# Side-chain changes in a minibinder against acetyl-CoA carboxylase

Target, acetyl-CoA carboxylase: MNSDKEAALINERIDASFKRLPNTRYQINVVFNHYSKDFNFLMYVAHPKKRSRSIPLHTVETDDLVYLESLIKRIKAHTQLTITYTGFVGEKWPSDLQPIQKTSAVGDDTQYLKEKKRGN

Starting binder: MSDDELDKLIEYYEDQMLKIWKQGKITPEARARFERLLRRYERIIEEVKDEDHKEIAKMFGVGYKNAVLNQ

A model of the two together, with the target as the first chain:
């Protein structure tokens, strides 16, 4: 699948998953899986009084950041949703060498670790 | 079933389906397990009383089906 078709598929699934509901926040999360060498696209759905949920959108079967950057450009041209990145610590965008992942998601990581460590 | 018990059951099925997707290429066994989970999910989300939340749950089911079965 080429980058145009792959971006179109992701954009179609973003639109299918997005519903304008009150008090509901939608974000796109891109996860770099270094083990399987792919980028996983998910729709993150959050409501202040409900648990956070993720809808899988698509798996991009490459670790090529130039390819990813081209996809993200097309996705940003389609949607105004915030895109967040996981698994990109130390990775930089090829075009401007700026860091891909921001470090402001500490709270989410802490909650995930607590859930893993929690026994009954 | 209470609303809290229903929400935890829905979360369980969503987590199980998401784990299958994260495994990557689906084996026949994983596909069969996913299809059983999806059928149960589709039945239990009809118990959700809030129509907006029920519609969101239906959209999640479509999303999992597409991501796992229509790769």
């Amino acid at each position: 699948m080429n980058s145009d078709k792959e971006a179109a598929l992701i954009n179609e699934r973003i639109d299918a998953s997005f519903k304008r509901l009150p008090n509901t926040r939608y974000q796109i999360n891109v996860v770099f899986n270094h083990y399987s060498k792919d980028f996983n696209f998910l729709m993150y759905v959050a409501h202040p009084k409900k648990r956070s949920r993720s809808i899988p959108l698509h798996t991009v079967e490459t670790d090529d950041l130039v390819y990813l950057e081209s996809l993200i450009k097309r996705i940003k041209a389609h949607t105004q949703l915030t895109i967040t990145y996981t698994g990109f610590v130390g990775e930089k965008w090829p075009s401007d060498l700026q860091p891909i992942q921001k470090t402001s998601a500490v709270g989410d990581d802490t909650q995930y670790l607590k859930e893993k460590k929690r026994g009954n | 079933m209470s609303d809290d018990e229903l929400d935890k059951l829905i979360e369980y099925y969503e987590d199980q389906m998401l784990k299958i997707w994260k495994q990557g290429k689906i084996t026949p066994e994983a596909r069969a397990r996913f299809e059983r989970l999806l059928r149960r999910y589709e039945r239990i989300i009809e118990e959700v009383k809030d129509e907006d939340h029920k519609e969101i749950a239906k959209m999640f089911g479509v999303g999992y089906k597409n991501a796992v079965l229509n790769q």

All structures and binding effects here are model predictions, so experiments might show something different.

## Helix 3 and the target's Lys19 loop

Re: Glu55Leu on this binder, predicted binding was about the same as at the start. The helix 3 residue traded a salt bridge with target Lys19 for packing against target Leu21, apparently an even exchange. The starting sequence remained the working design.

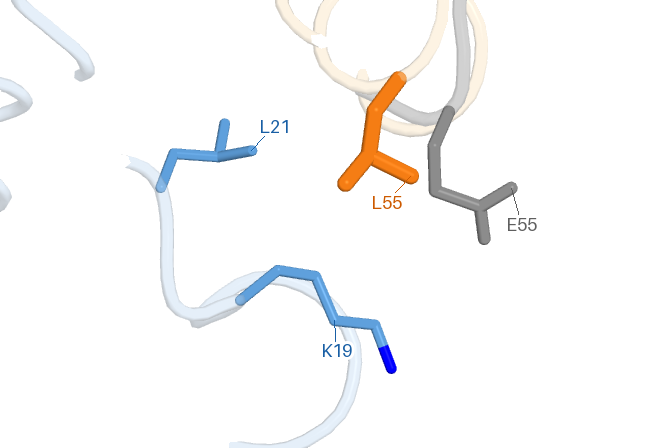
Glu55Leu beside target Lys19 and Leu21, with the old side chain gray, the new one orange and target residues blue. Each close-up shows one of several predicted models, with close polar atoms joined by dashes; the text counts only contacts that most of the models share.

Incorporating Met59Trp was not expected to alter affinity much, so Met59 stayed. Methionine lay against target Ser17 and Lys19, while tryptophan hydrogen-bonded to the Ser17 backbone and reached target Phe18, Tyr26, Val45 and Ile55. The contacts did not explain why that reach earned nothing.

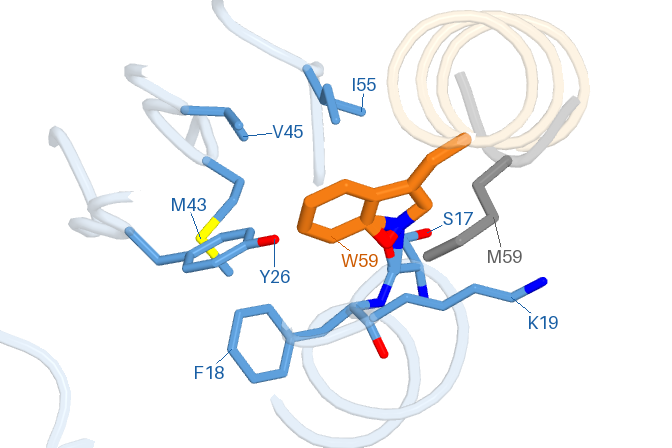
Met59Trp with target Ser17, Phe18, Lys19, Tyr26, Val45 and Ile55.

## Around target Arg51 and Pro56

Per the model, Asp7Asn/Glu11Asp probably left affinity unchanged, and it was not kept. On helix 1, neutral Asn7 lost the salt bridge to target Arg51, but Asp11 formed one where glutamate had only packed. One acid may have covered for the other.

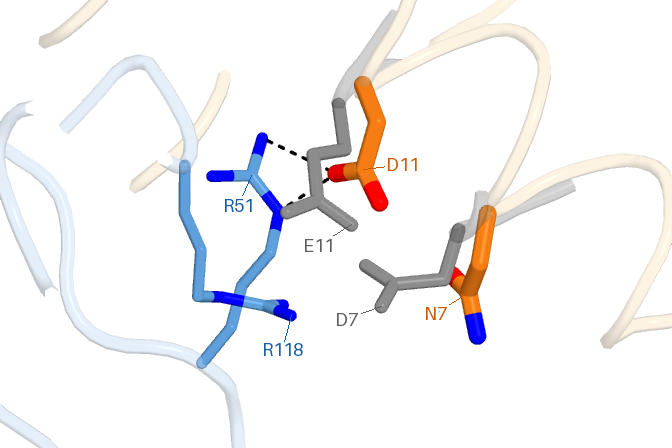
Asp7Asn/Glu11Asp near target Arg51 and Arg118.

With Trp21Tyr, the binder was predicted to hold on about as well as the working design, which kept its tryptophan. The indole covered target Asn40, Leu42 and Pro56. Tyrosine retained Pro56 and hydrogen-bonded to target Asn40 and Thr59, while binder Leu18 slipped off Pro56. Polar gains plausibly offset lost packing.

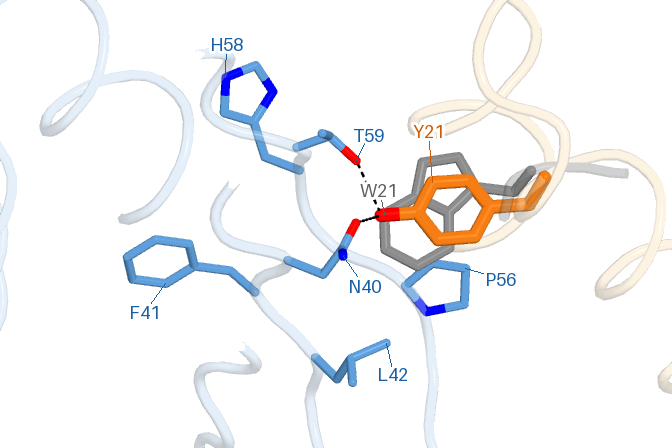
Trp21Tyr among target Asn40, Leu42, Pro56 and Thr59.

Incorporating Glu11Arg/Ala67Leu reduced predicted affinity, and the mutant was dropped. Binder Glu11 had rested on target Arg51, and binder Ala67 on target Pro56. No reliable complex emerged, so charge repulsion at the first site and crowding at the second were only possibilities.

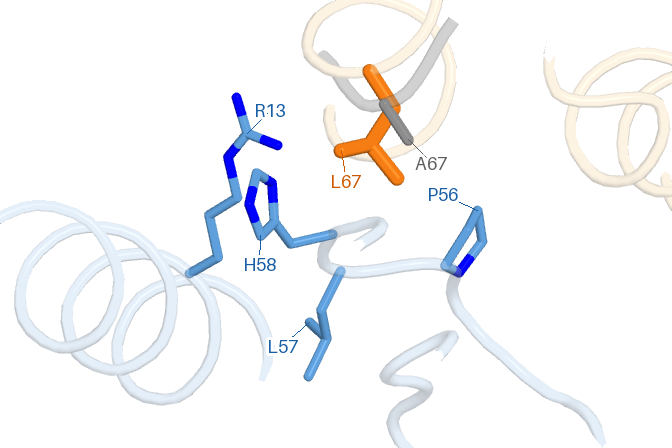
Ala67Leu laid onto the working design's pose, near target Arg13, Pro56, Leu57 and His58.

Per the model, Ile10Gln/Tyr64Asn probably lowered affinity, so it too was dropped. Binder Ile10 had only grazed target Arg51 and Arg53, whereas binder Tyr64 had packed against target Pro56 and hydrogen-bonded to the target's Ser54 backbone. Losing nonpolar surface may have hurt, but the mutant's placement was uncertain and neither change was isolated.

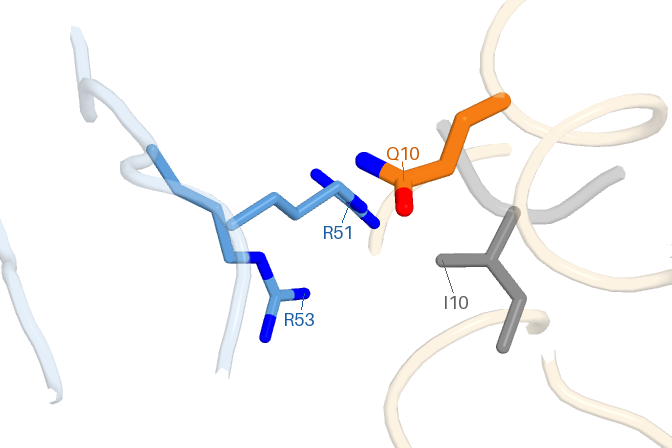
Ile10Gln overlaid on the working design's pose, beside target Arg51 and Arg53.

## The target's His47 rim and Arg53 strand

As for Lys22Leu/Asp52Glu, it was predicted to bind more tightly and became the working design. Binder Lys22 had lacked a steady partner, and leucine just brushed target Asn40. Binder Asp52 had skimmed target Leu21, while the longer glutamate hydrogen-bonded to target His47. Binder His53 also gained a hydrogen bond to target Lys50, and binder Met59 reached target Ile55. Glutamate's reach was a plausible cause, though either change could have contributed.

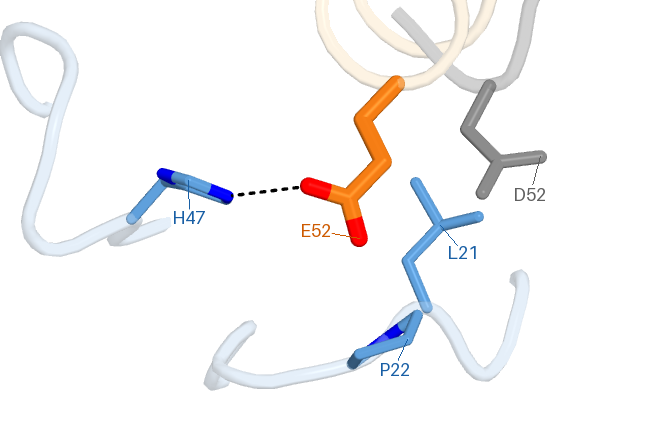
Asp52Glu with target Leu21, Pro22 and His47.

Incorporating Glu14Pro/Tyr64Glu cut computed affinity sharply, and the pair was discarded. It removed the acid bridging target Arg51 and Arg53 and the ring lying on target Pro56, leaving no dependable pose. Proline may have distorted helix 1, and a charge may have suited the nonpolar Pro56 surface poorly.

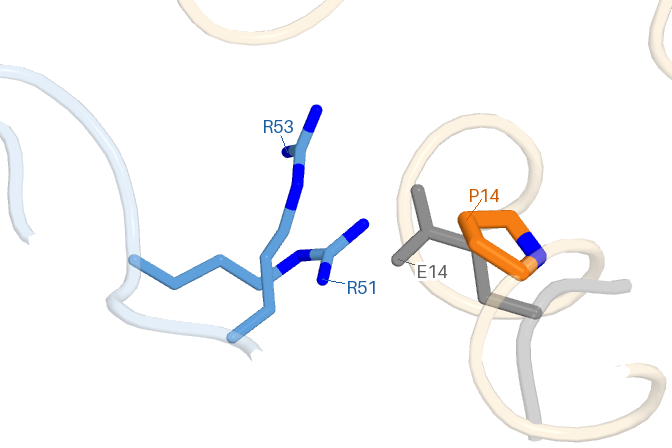
Glu14Pro placed on the working design's pose, facing target Arg51 and Arg53.

Per the model, Leu18Tyr/Glu52Arg probably lowered affinity a great deal, and it was rejected. Binder Leu18 had lightly touched target Leu42, and binder Glu52 had bonded to target His47. Arginine put a positive charge near a basic loop, a possible liability, but there was no trustworthy complex to check.

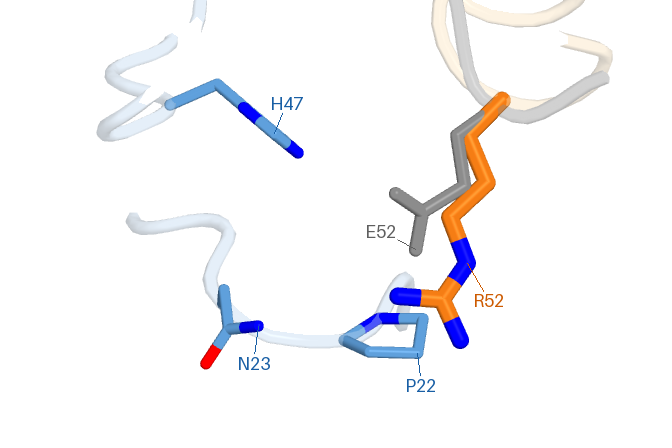
Glu52Arg superimposed on the working design's pose, near target Pro22, Asn23 and His47.

With Phe60Lys/Ala67Leu, modelled binding was far looser, and the working design stood. Binder Phe60 had covered target Val45, Arg53, Ser54 and Ile55, with binder Ala67 against target Pro56. The mutant could not be placed confidently. Lysine may have been unwelcome on a partly nonpolar surface beside an arginine, though Ala67Leu had also appeared in an earlier loss.

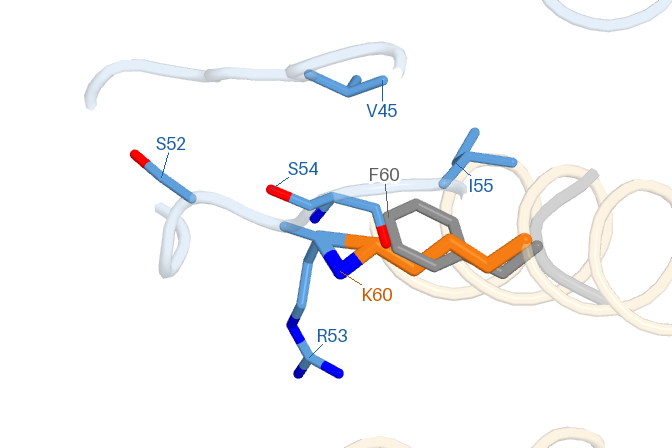
Phe60Lys with target Val45, Arg53, Ser54 and Ile55.

## The target's basic patch

Incorporating Glu14Trp/Phe60Gln left expected affinity about level, and neither change was kept. Trp14 lay against target Arg53 without glutamate's salt bridges. Gln60 lost target Val45 but still met target Arg53 and Ile55, and hydrogen-bonded to the Ser54 backbone. The pose shifted: binder Glu11 replaced Asp7 in bridging target Arg51, and binder Asp50 paired with target Lys50. These rearrangements may have compensated.

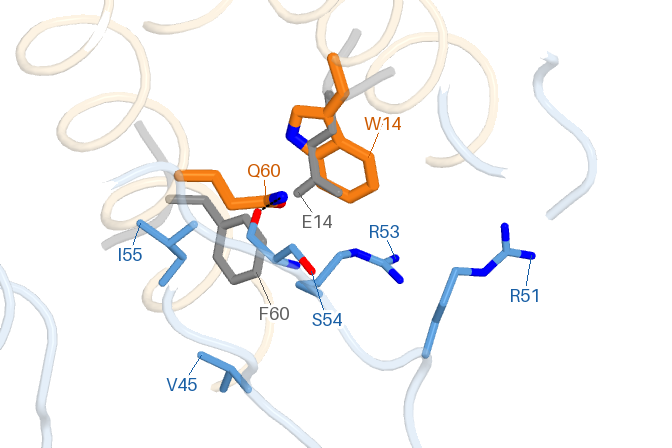
Glu14Trp/Phe60Gln with target Val45, Arg51, Arg53, Ser54 and Ile55.

Per the model, Ile10Asp/Glu14Trp probably reduced affinity, and it was set aside. Where isoleucine had hardly reached target Arg51, Asp10 formed salt bridges with target Lys50 and Arg53. Trp14 again gave up glutamate's bridges, binder Trp21 left target His58, and binder Phe60 left target Ser54. Since Trp14 had been tolerated with a different partner, suspicion leaned toward Asp10 despite its new ion pairs.

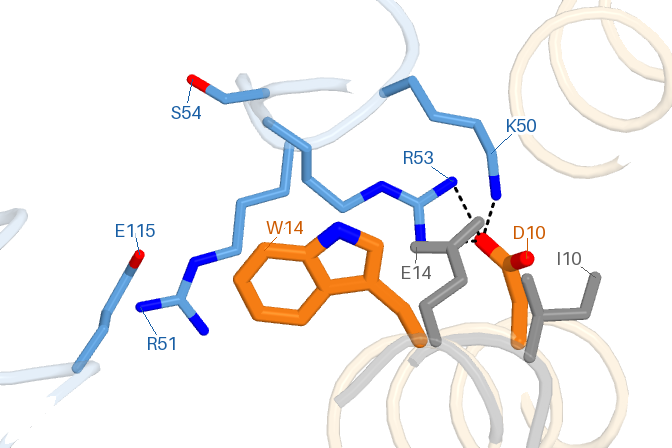
Ile10Asp/Glu14Trp beside target Lys50, Arg51 and Arg53.

Re: Glu11Gln/Leu18Tyr, predicted binding roughly matched the working design, which was retained. Like their predecessors, Gln11 packed against target Arg51 and Tyr18 grazed target Leu42. Target Lys50 lost its hydrogen bond to binder His53 but picked up binder Asp50 and Ile56. Tolerance of Tyr18 here suggested that Glu52Arg had driven the earlier Leu18Tyr/Glu52Arg loss.

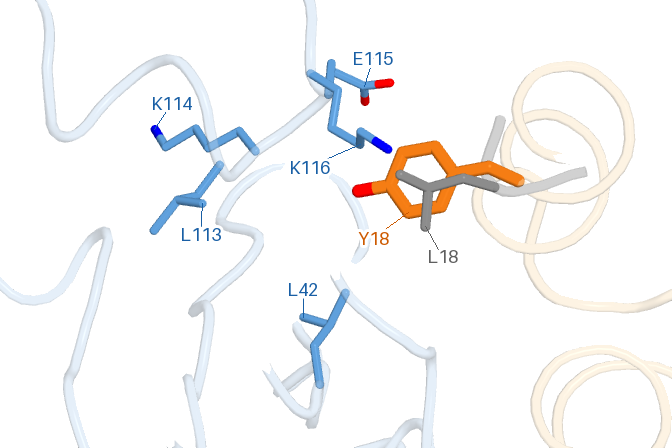
Leu18Tyr near target Leu42 and Leu113 through Lys116.

Incorporating Asp7Tyr/His53Asp made little difference to computed affinity, and it was not adopted. Tyr7 abandoned the salt bridge to target Arg51, while Asp53 replaced histidine's hydrogen bond to target Lys50 with a salt bridge. Binder Glu52 also let go of target His47. Gains and losses seemed to cancel.

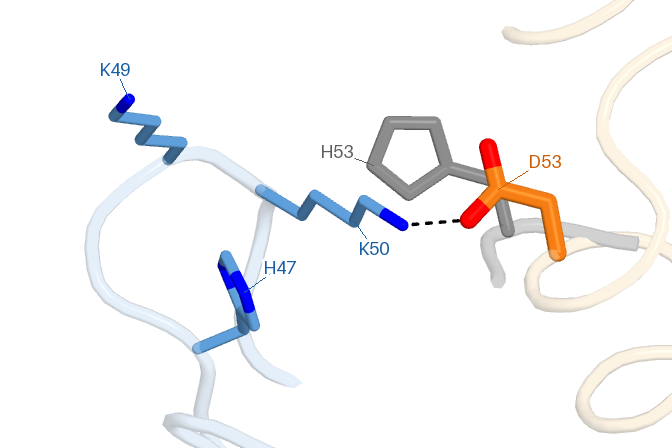
His53Asp with target His47, Lys49 and Lys50.

## Along the target from Lys50 to Pro56

Per the model, Tyr64Val probably boosted affinity greatly, and it joined the working design. Both side chains packed against target Pro56, so the differences lay elsewhere. Binder Asp50 paired with target Lys50, binder His53 moved its hydrogen bond to target Arg53, and binder Ile56 met that arginine too. Binder Met59 and Phe60 left target Val45. The smaller side chain may have let helix 3 settle more favorably.

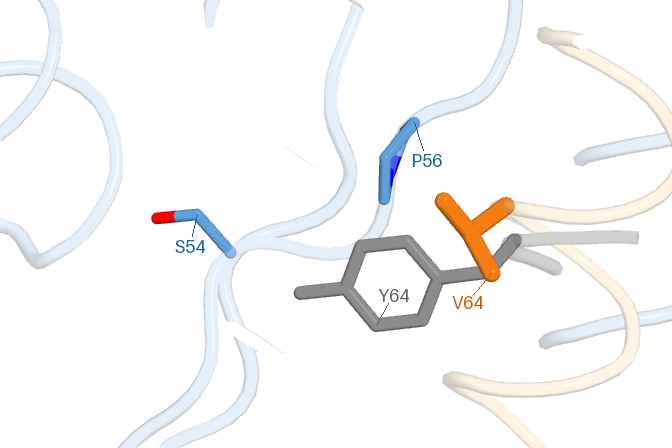
Tyr64Val beside target Ser54 and Pro56.

With Glu11Ala, the binder was expected to bind much as before, so Glu11 stayed. Alanine kept the packing against target Arg51 and lost the salt bridge. That bridge appeared dispensable, perhaps because binder Asp7 and Glu14 served the same arginine.

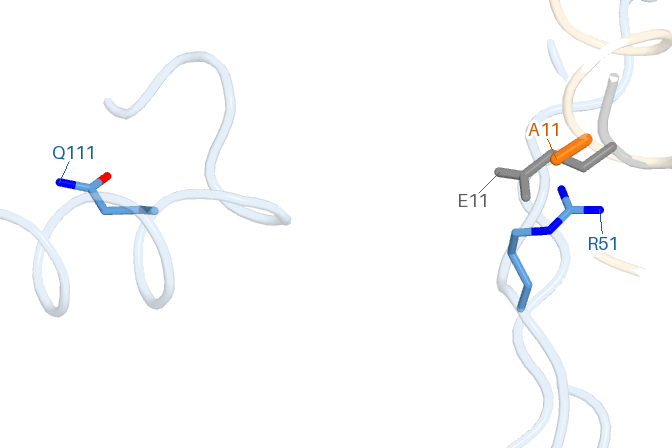
Glu11Ala near target Arg51 and Gln111.

Incorporating Leu18Val/His53Leu raised predicted affinity, and both changes were kept. Leu18 had by now packed against target Pro56 and Gln111, whereas valine only skimmed Pro56. Leu53 stayed against target Lys50 without histidine's hydrogen bond to target Arg53. Binder Asp7 gained a salt bridge to that arginine, and binder Val62 met target Ala16. The changed residues themselves lost contacts, so the benefit may have been indirect, and neither could be credited alone.

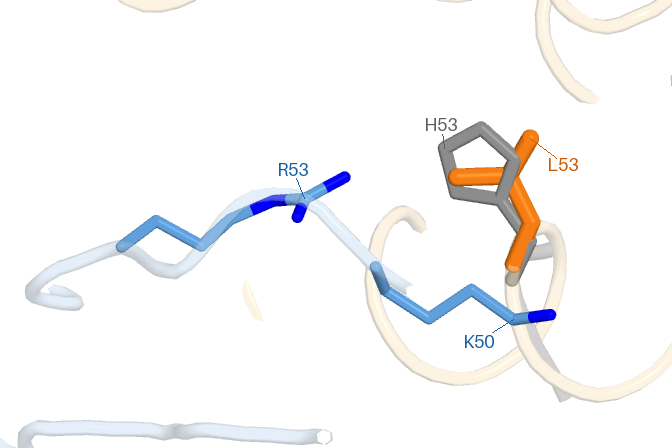
His53Leu with target Lys50 and Arg53.

## The whole interface

The best design carried Leu18Val/Lys22Leu/Asp52Glu/His53Leu/Tyr64Val and was predicted to bind far better than the start, with a confidently modelled interface.

Final binder: MSDDELDKLIEYYEDQMVKIWLQGKITPEARARFERLLRRYERIIEEVKDEELKEIAKMFGVGVKNAVLNQ

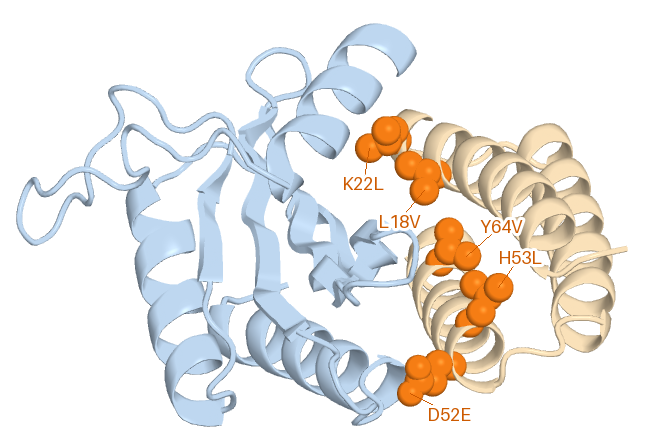
The final complex, with the target pale blue, the binder pale orange and side chains that differ from the start as orange spheres.

The predictions favored acids around the target's basic loop. Binder Asp7, Glu11 and Glu14 faced target Arg51 and Arg53, binder Asp50 paired with target Lys50, and binder Glu52 reached target His47. Individual salt bridges were often replaceable, and adding more guaranteed nothing.

Binder Trp21, Ile56, Met59 and Phe60 supplied much of the nonpolar packing, although Tyr21, Trp59 and, alongside Trp14, Gln60 were tolerated. The clearest preference was for compact, nonpolar Val64 against target Pro56, with small Ala67 nearby. Binder Val18 with Leu53, and Leu22 with Glu52, were favored as pairs.

The predictions disfavored binders with a positive charge at 11, 52 or 60, proline at 14, leucine at 67, or an amide or acid at 10 or 64. All of those warnings came from double mutants, so each remained an inference.